# Fitting a minibinder to a Cyanovirin-N domain

A leucine flanked by two glycines sits at a turn in the target, a Cyanovirin-N domain-containing protein from Cladorrhinum samala. An 83-residue helical minibinder meets this turn and its surroundings. All structures and binding effects here are computed, and only experiments could confirm them.

Target sequence: MKLSLGFTLGLAGLAQLAAADNGFKDSCNSDWYVEGGHYMIANCRRPDGSLVRTRMDLNLCMGRNTANGSLLGKQGGNAWNACTDLRKAGAASIGGSCLNGLGYWVYSTVDINQFIGNTNGYLSCYRQRAPTY

Starting binder: MSEEEKRKKAEKYLRQAIKILIRLLKKYGAPEEVIEEFKKILAEPDFDKAQFEFMVAALKIFAEHPEIEEDYYAAVDEEWSSQ

A model of the two together, with the target as the first chain:
């Protein structure tokens, strides 16, 4: 095997472990939930296998498509400003009703595994990590 | 949210959105009668009537002027995200 190829793969692997901003379901327990209107609570594993209880303000991670009212991942999207009844809708999804740009409430679901990850046991999105506690 | 709270928020946000479209129509030089149509909708006290009339009138504008539609949804998203 060529030295340069193995060296490159090793560095890339280490970088991925340090900055996981999606894929939380791979290392967080399935019993996560939404509380307090806009907080996600989960138990997530550190690389050493220890479990951390973590809480993330989803307004940092979620917004909406104003044209159709659909939920989406968006840094600082403040979804709760124009959405209601946001709750777990599946193993890695949140559902709720959001205002579209014509003033109608529209229900949608979004796969949050696409934009929420686990950084050393703490929920993360868009390079923002949940604080301790 | 209660149904009453949902209704109040929807009305507040709709009034903001109508004002945004009026501003964009003025920016793009729309005829005064078109701008006055949206001013009348903004002044309508019956929320359900205002909402339906706005949808019908706005969609006609967007069908003819996709550049206004694009600016409208971007401005509304910014406004509602900053509440």
């Amino acid at each position: 095997m060529k030295l340069s190829l193995g060296f490159t793969l090793g560095l890339a692997g280490l970088a991925q472990l340090a900055a996981a901003d999606n894929g939380f379901k791979d290392s967080c327990n399935s019993d996560w939930y939404v509380e307090g209107g806009h907080y996600m609570i989960a138990n997530c594993r550190r690389p050493d296998g220890s479990l951390v209880r973590t809480r993330m303000d989803l307004n940092l991670c979620m917004g909406r498509n104003t044209a159709n009212g659909s939920l989406l991942g968006k840094q600082g999207g403040n979804a709760w400003n124009a959405c209601t009844d946001l709750r777990k809708a599946g193993a890695a999804s949140i559902g709720g009703s959001c205002l579209n740009g014509l003033g109608y409430w529209v229900y949608s679901t979004v796969d949050i595994n696409q934009f929420i990850g686990n950084t050393n046991g703490y929920l993360s999105c868009y390079r923002q990590r949940a604080p301790t506690y | 949210m209660s149904e009453e709270e949902k209704r109040k928020k929807a009305e507040k946000y709709l009034r903001q959105a109508i004002k945004i479209l009026i501003r964009l129509l003025k920016k793009y030089g729309a005829p005064e009668e078109v701008i006055e149509e949206f001013k009348k909708i903004l002044a309508e006290p019956d929320f359900d009537k205002a909402q339906f009339e706005f949808m019908v009138a706005a969609l006609k504008i967007f069908a003819e002027h996709p550049e206004i539609e694009e600016d409208y949804y971007a401005a509304v998203d910014e406004e509602w995200s900053s509440q």

Each mutant is built on the current lead, initially the starting binder, and compared with it. Mutations always refer to the binder.

## Around the turn

Is Q51V/W80I predicted to bind more tightly than the current lead? No, far less tightly. Binder Q51, in helix 3, originally hydrogen-bonds to the target's G103 backbone, while binder W80, in helix 4, rests against target L99, N100 and G101. The mutant has no reliable pose, so neither mutation can be singled out.

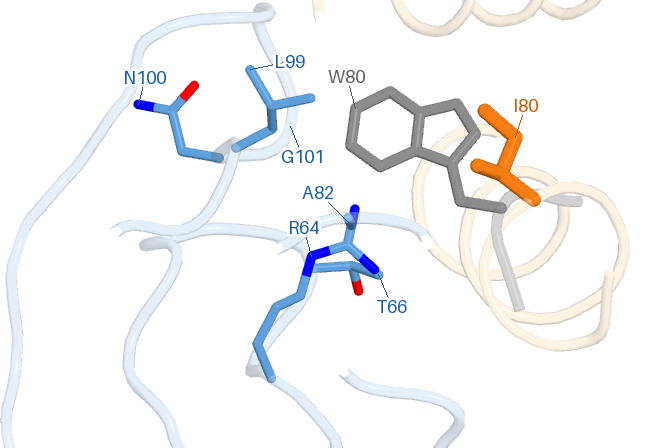
W80I near target L99, N100 and G101, with the old side chain gray, the new one orange and target residues blue. In every panel, a dashed line is a polar contact in that particular model; the description keeps to bonds found in a majority of the models.

Does Y13N/W80G weaken or strengthen the modelled association? It weakens it greatly. In binder helix 1, N13 keeps tyrosine's hydrogen bond to the target's N81 backbone. Glycine, however, loses tryptophan's packing on target L99 through G101, and binder D77 loses its salt bridge to target R64. Either mutation could contribute.

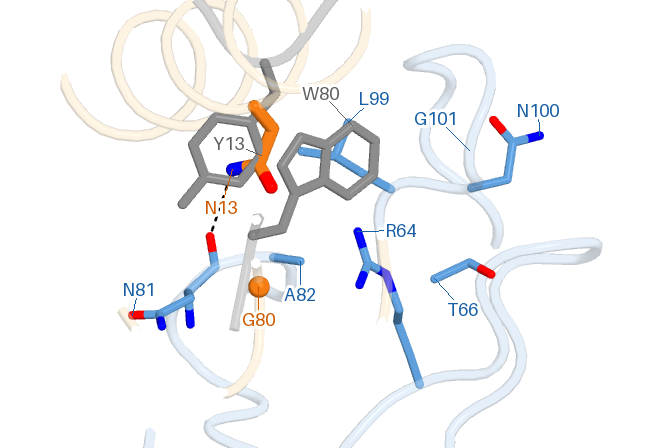
W80G and Y13N near target R64, N81 and L99.

Does A10N lose predicted affinity? No, affinity is about preserved. This helix 1 alanine only grazes the target, whereas asparagine contacts target L99 and hydrogen-bonds to the G103 backbone. The cost of stripping water from the amide may cancel that gain, and alanine stays.

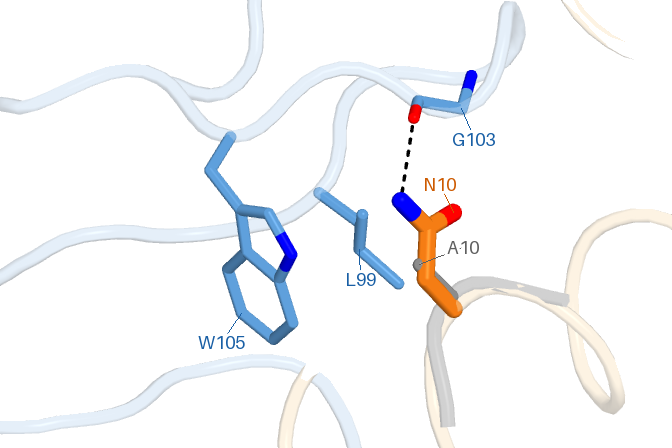
A10N beside target L99, G103 and W105.

Should Q51L bind more tightly in the model? No, much less tightly. Leucine lies against target G103 and Y104 but cannot reproduce glutamine's hydrogen bond to the G103 backbone, suggesting that packing alone is insufficient here.

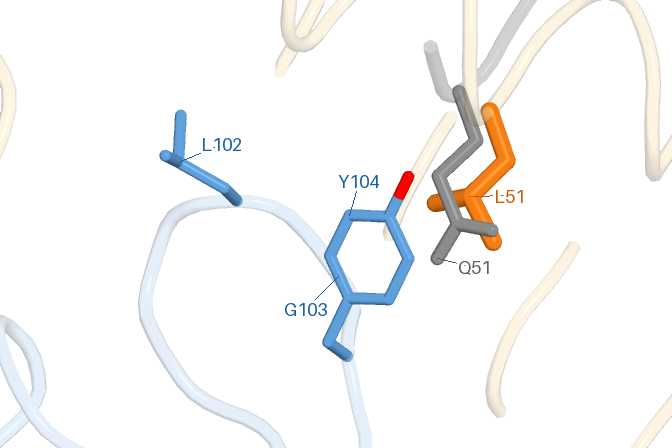
Q51L beside target G103 and Y104.

## The edge of the site and the binder's tail

Is Y73M expected to weaken or strengthen association? It weakens it sharply. Methionine keeps this helix 4 tyrosine's contacts with target T66, A67 and G101, so local contacts do not explain the result. Elsewhere, binder F54 leaves target L102, and binder S81 loses its hydrogen bond to target R64.

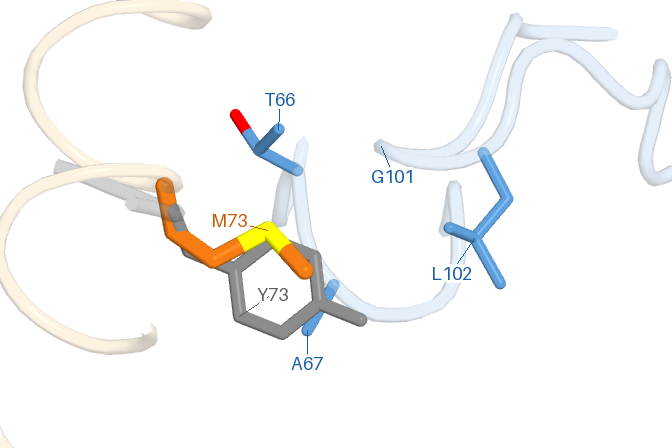
Y73M near target T66, A67 and G101.

Does Q83E lose computed affinity? Yes, a great deal. Either residue at the binder's C-terminus only brushes target N81. The cause may be indirect: despite new contacts from helix 1, binder D77 loses its bridge to target R64, and binder W80 slips off target L99 and N100.

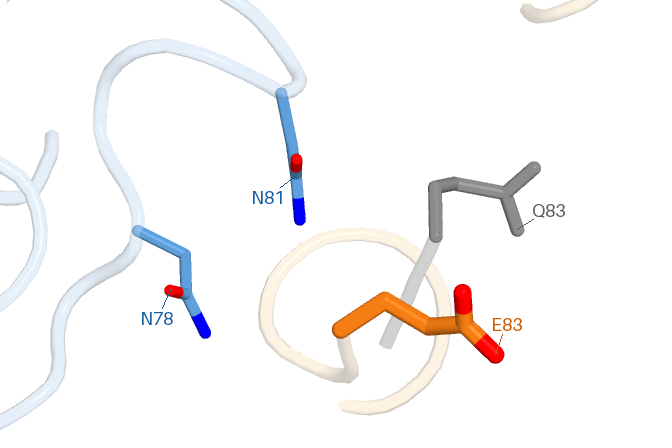
Q83E near target N78 and N81, with the old binder laid onto the new pose.

Is Q51R/Y73L predicted to bind more tightly? Yes, more tightly, and it becomes the current lead. Arginine keeps the hydrogen bond to the target's G103 backbone and lies along both G103 and Y104, plausibly helped by its long stem and flat tip. Leucine retains target T66 and A67 while giving up G101. The credit cannot be divided between them.

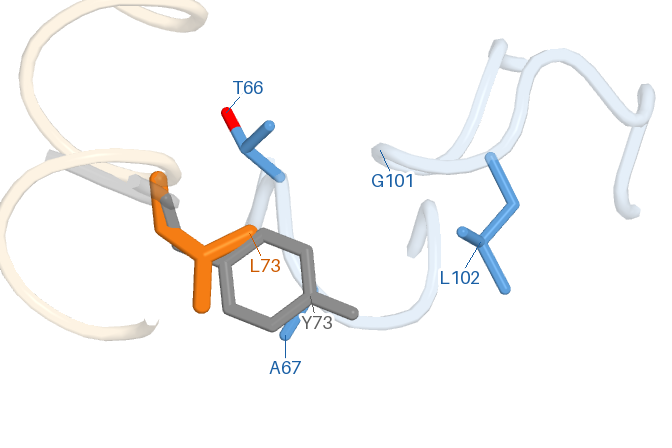
Y73L near target T66, A67 and G101.

## The face around target G103 and Y104

Does R51I/L59P weaken or strengthen predicted association? It weakens it severely, leaving no dependable pose. Isoleucine lacks arginine's hydrogen-bond donors, while proline replaces a leucine touching target L102 and may distort binder helix 3.

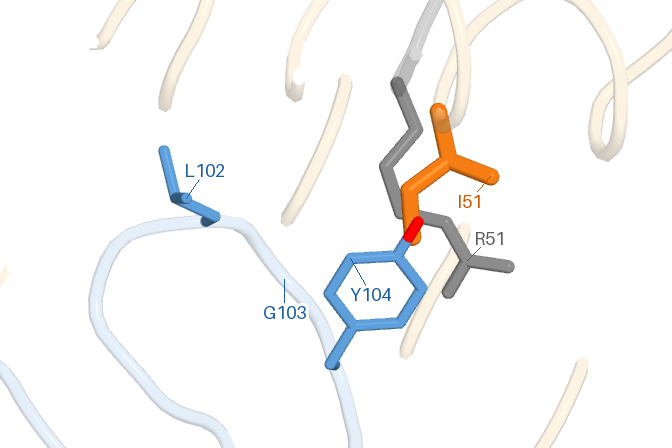
R51I near target L102, G103 and Y104.

Does R51K/L73I lose modelled affinity? Yes, much is lost. Isoleucine still touches target T66 and A67. Lysine keeps the positive charge and the contact with target Y104 but misses G103, hinting that charge alone is insufficient, although isoleucine may share the blame.

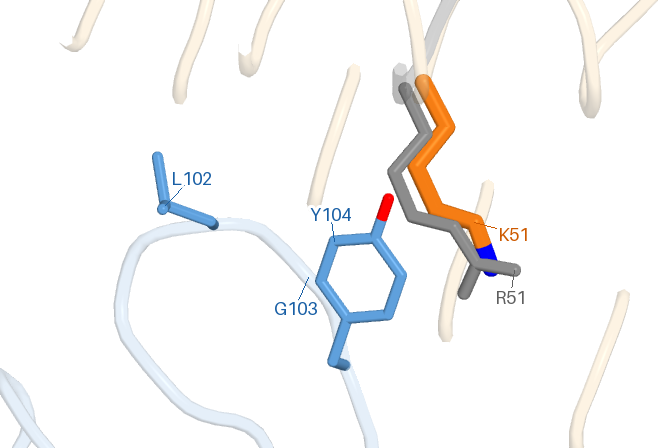
R51K beside target G103 and Y104.

Is Y13F/R51A expected to bind more tightly? No, far less tightly. Without tyrosine's hydroxyl, binder F13 loses the hydrogen bond to target N81 and rests on L99 and G103. Binder A51 makes a backbone hydrogen bond to target Y104 but loses arginine's bond and packing. Both losses could matter.

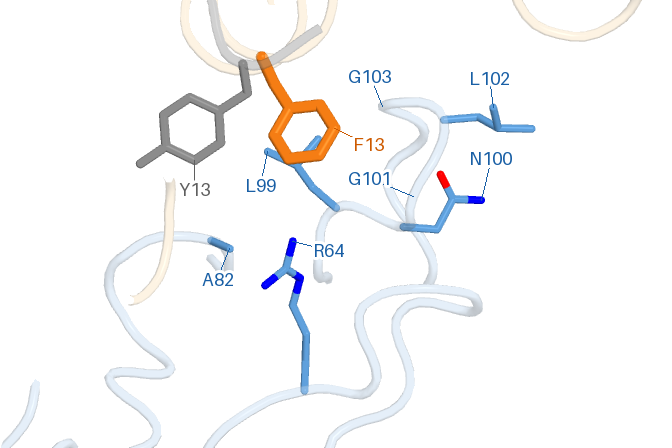
Y13F near target R64, L99 and G103.

Does M55A weaken or strengthen the computed association? It does neither appreciably. This helix 3 methionine touches target L102 and Y104, while alanine reaches only L102. The extra contact seems dispensable, though the current lead keeps methionine.

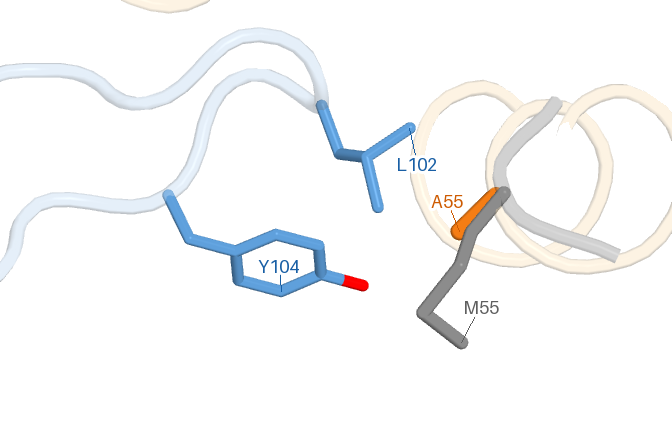
M55A beside target L102 and Y104.

## The surface facing helix 1

Does A17L lose predicted affinity? No, it gains affinity and becomes the current lead. Alanine makes no lasting target contact, but leucine reaches target L102, probably burying more of its nonpolar surface. Binder K6 also gains a salt bridge to target D85, and binder Y13 trades its hydrogen bond to target N81 for one to R64.

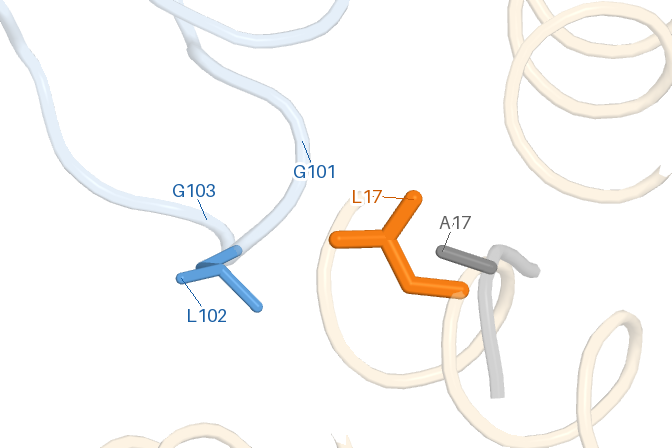
A17L near target G101, L102 and G103.

Should K6D bind more tightly in the model? No, less tightly. Binder K6 pairs with target D85 and lies against T84 and W105. Aspartate hydrogen-bonds to T84 but loses W105 and brings a negative charge near D85, which probably repels it.

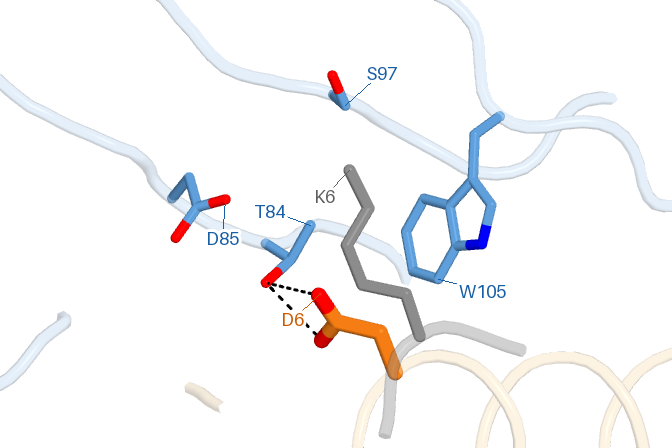
K6D near target T84, D85 and W105.

Is Y13W/F52Y predicted to weaken or strengthen association? It weakens it greatly. Tryptophan keeps contact with target L99 but loses tyrosine's hydrogen bonds to R64 and the N100 backbone, and the bridge from binder D77 to target R64 disappears. Binder position 52 only skims target Y104 either way, making Y13W the likelier, though unproven, cause.

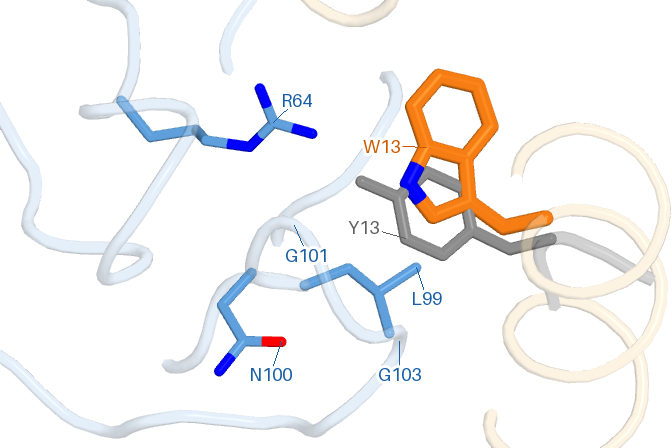
Y13W near target R64, L99 and N100.

Does K6D/L17V lose computed affinity? Yes, affinity is lost. Aspartate again faces the like charge of target D85, and the shorter valine no longer holds target L102. Since K6D alone also lowers predicted affinity, valine's own cost is unclear.

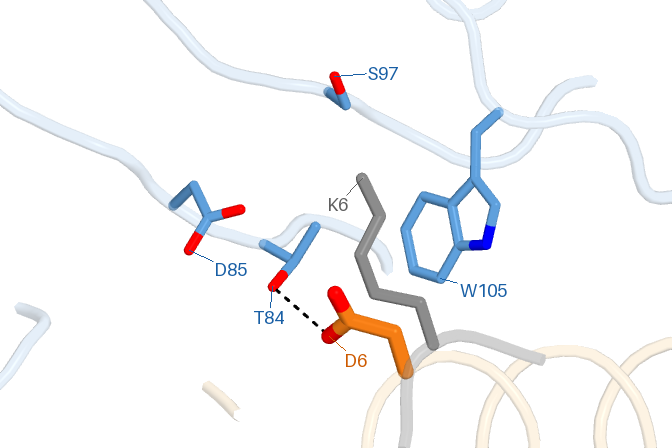
K6D near target T84, D85 and W105.

## Target L102 and its neighbors

Is R51D/M55T expected to bind more tightly? No, much less tightly. Threonine adds a hydrogen bond to target Y104, but aspartate loses arginine's bond to the G103 backbone. Binder F54 also leaves target L102, and binder D77 loses target R64. The new bond apparently cannot make up for these losses.

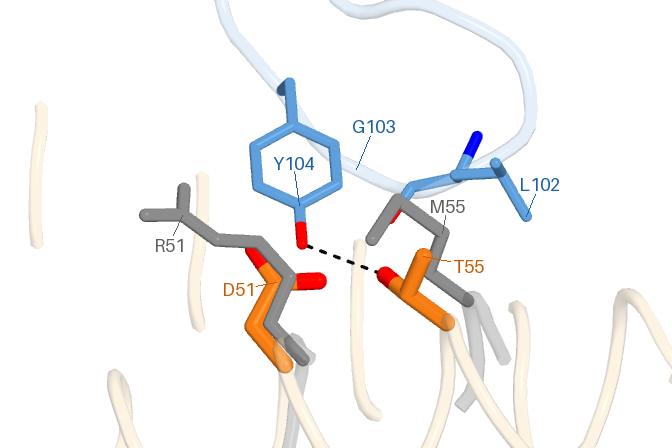
R51D and M55T near target L102, G103 and Y104.

Does L14M/F54E weaken or strengthen modelled association? It weakens it sharply. In helix 1, methionine reaches target G103, where leucine only grazed L102. In helix 3, glutamate gives up phenylalanine's contact with target L102, a poor partner for a charge. Binder E53 picks up target Y104, but binder R51 loses G103 and Y104, suggesting a rearranged interface that either mutation could cause.

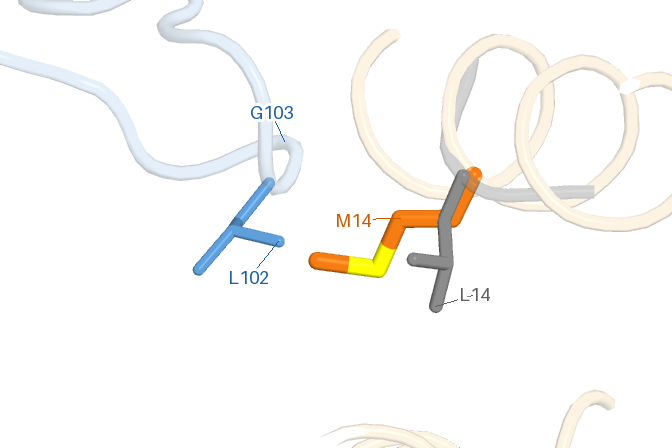
L14M near target L102 and G103.

Does R51E lose predicted affinity? Yes, by a wide margin. Glutamate still touches target Y104, but its charged carboxylate cannot donate a hydrogen bond to the G103 backbone. That probably matters, as may the accompanying losses of binder F54 from target L102 and binder D77 from target R64.

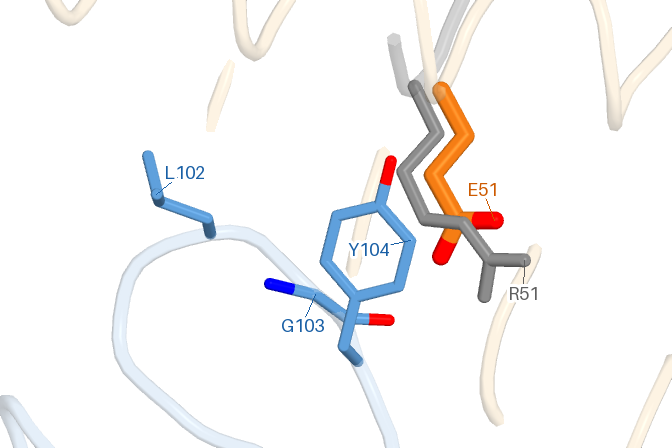
R51E beside target G103 and Y104.

Is F52Y/A58E predicted to bind more tightly? No, less tightly. Binder position 52 again hardly meets target Y104. Glutamate presses on target L102, which alanine only brushed, while binder L17 and F54 both lose it. A charged side chain may be displacing better nonpolar partners, though its effect is not isolated.

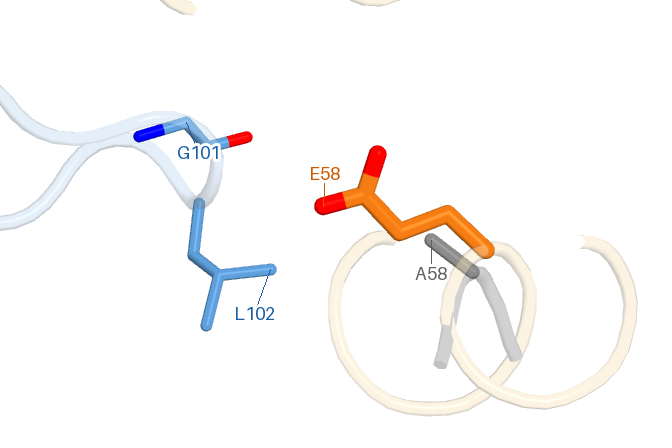
A58E near target G101 and L102.

## What this target wants

The best design carries A17L/Q51R/Y73L. It has a confidently modelled interface and is predicted to bind far better than the starting binder.

Final binder: MSEEEKRKKAEKYLRQLIKILIRLLKKYGAPEEVIEEFKKILAEPDFDKARFEFMVAALKIFAEHPEIEEDYLAAVDEEWSSQ

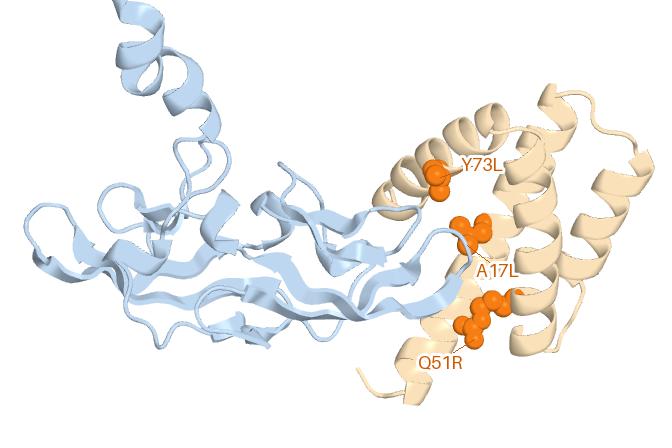
The final complex, with the target pale blue, the binder pale orange and side chains that differ from the start as orange spheres.

The predictions favor nonpolar side chains around target L102, supplied by binder L17, F54 and L59. At binder position 51 they favor a donor that reaches the target's G103 backbone: arginine and glutamine make this bond, and every mutant with another residue there fares far worse. Binder K6 suits target D85, and binder Y13 offers both a ring for target L99 and a hydroxyl for nearby polar groups.

In helix 4, the favored design has L73 against target T66 and A67, D77 paired with target R64 and K74, and binder W80 against target N81 and A82, although none of these is tested alone. Binder positions 10 and 55 each tolerate the one substitution tried singly.

The predictions argue against acidic residues at binder positions 6, 51 and 83, against methionine at 73, and, less certainly, against charges beside target L102 or a smaller side chain at binder position 80. An added hydrogen bond is not by itself enough to improve predicted binding.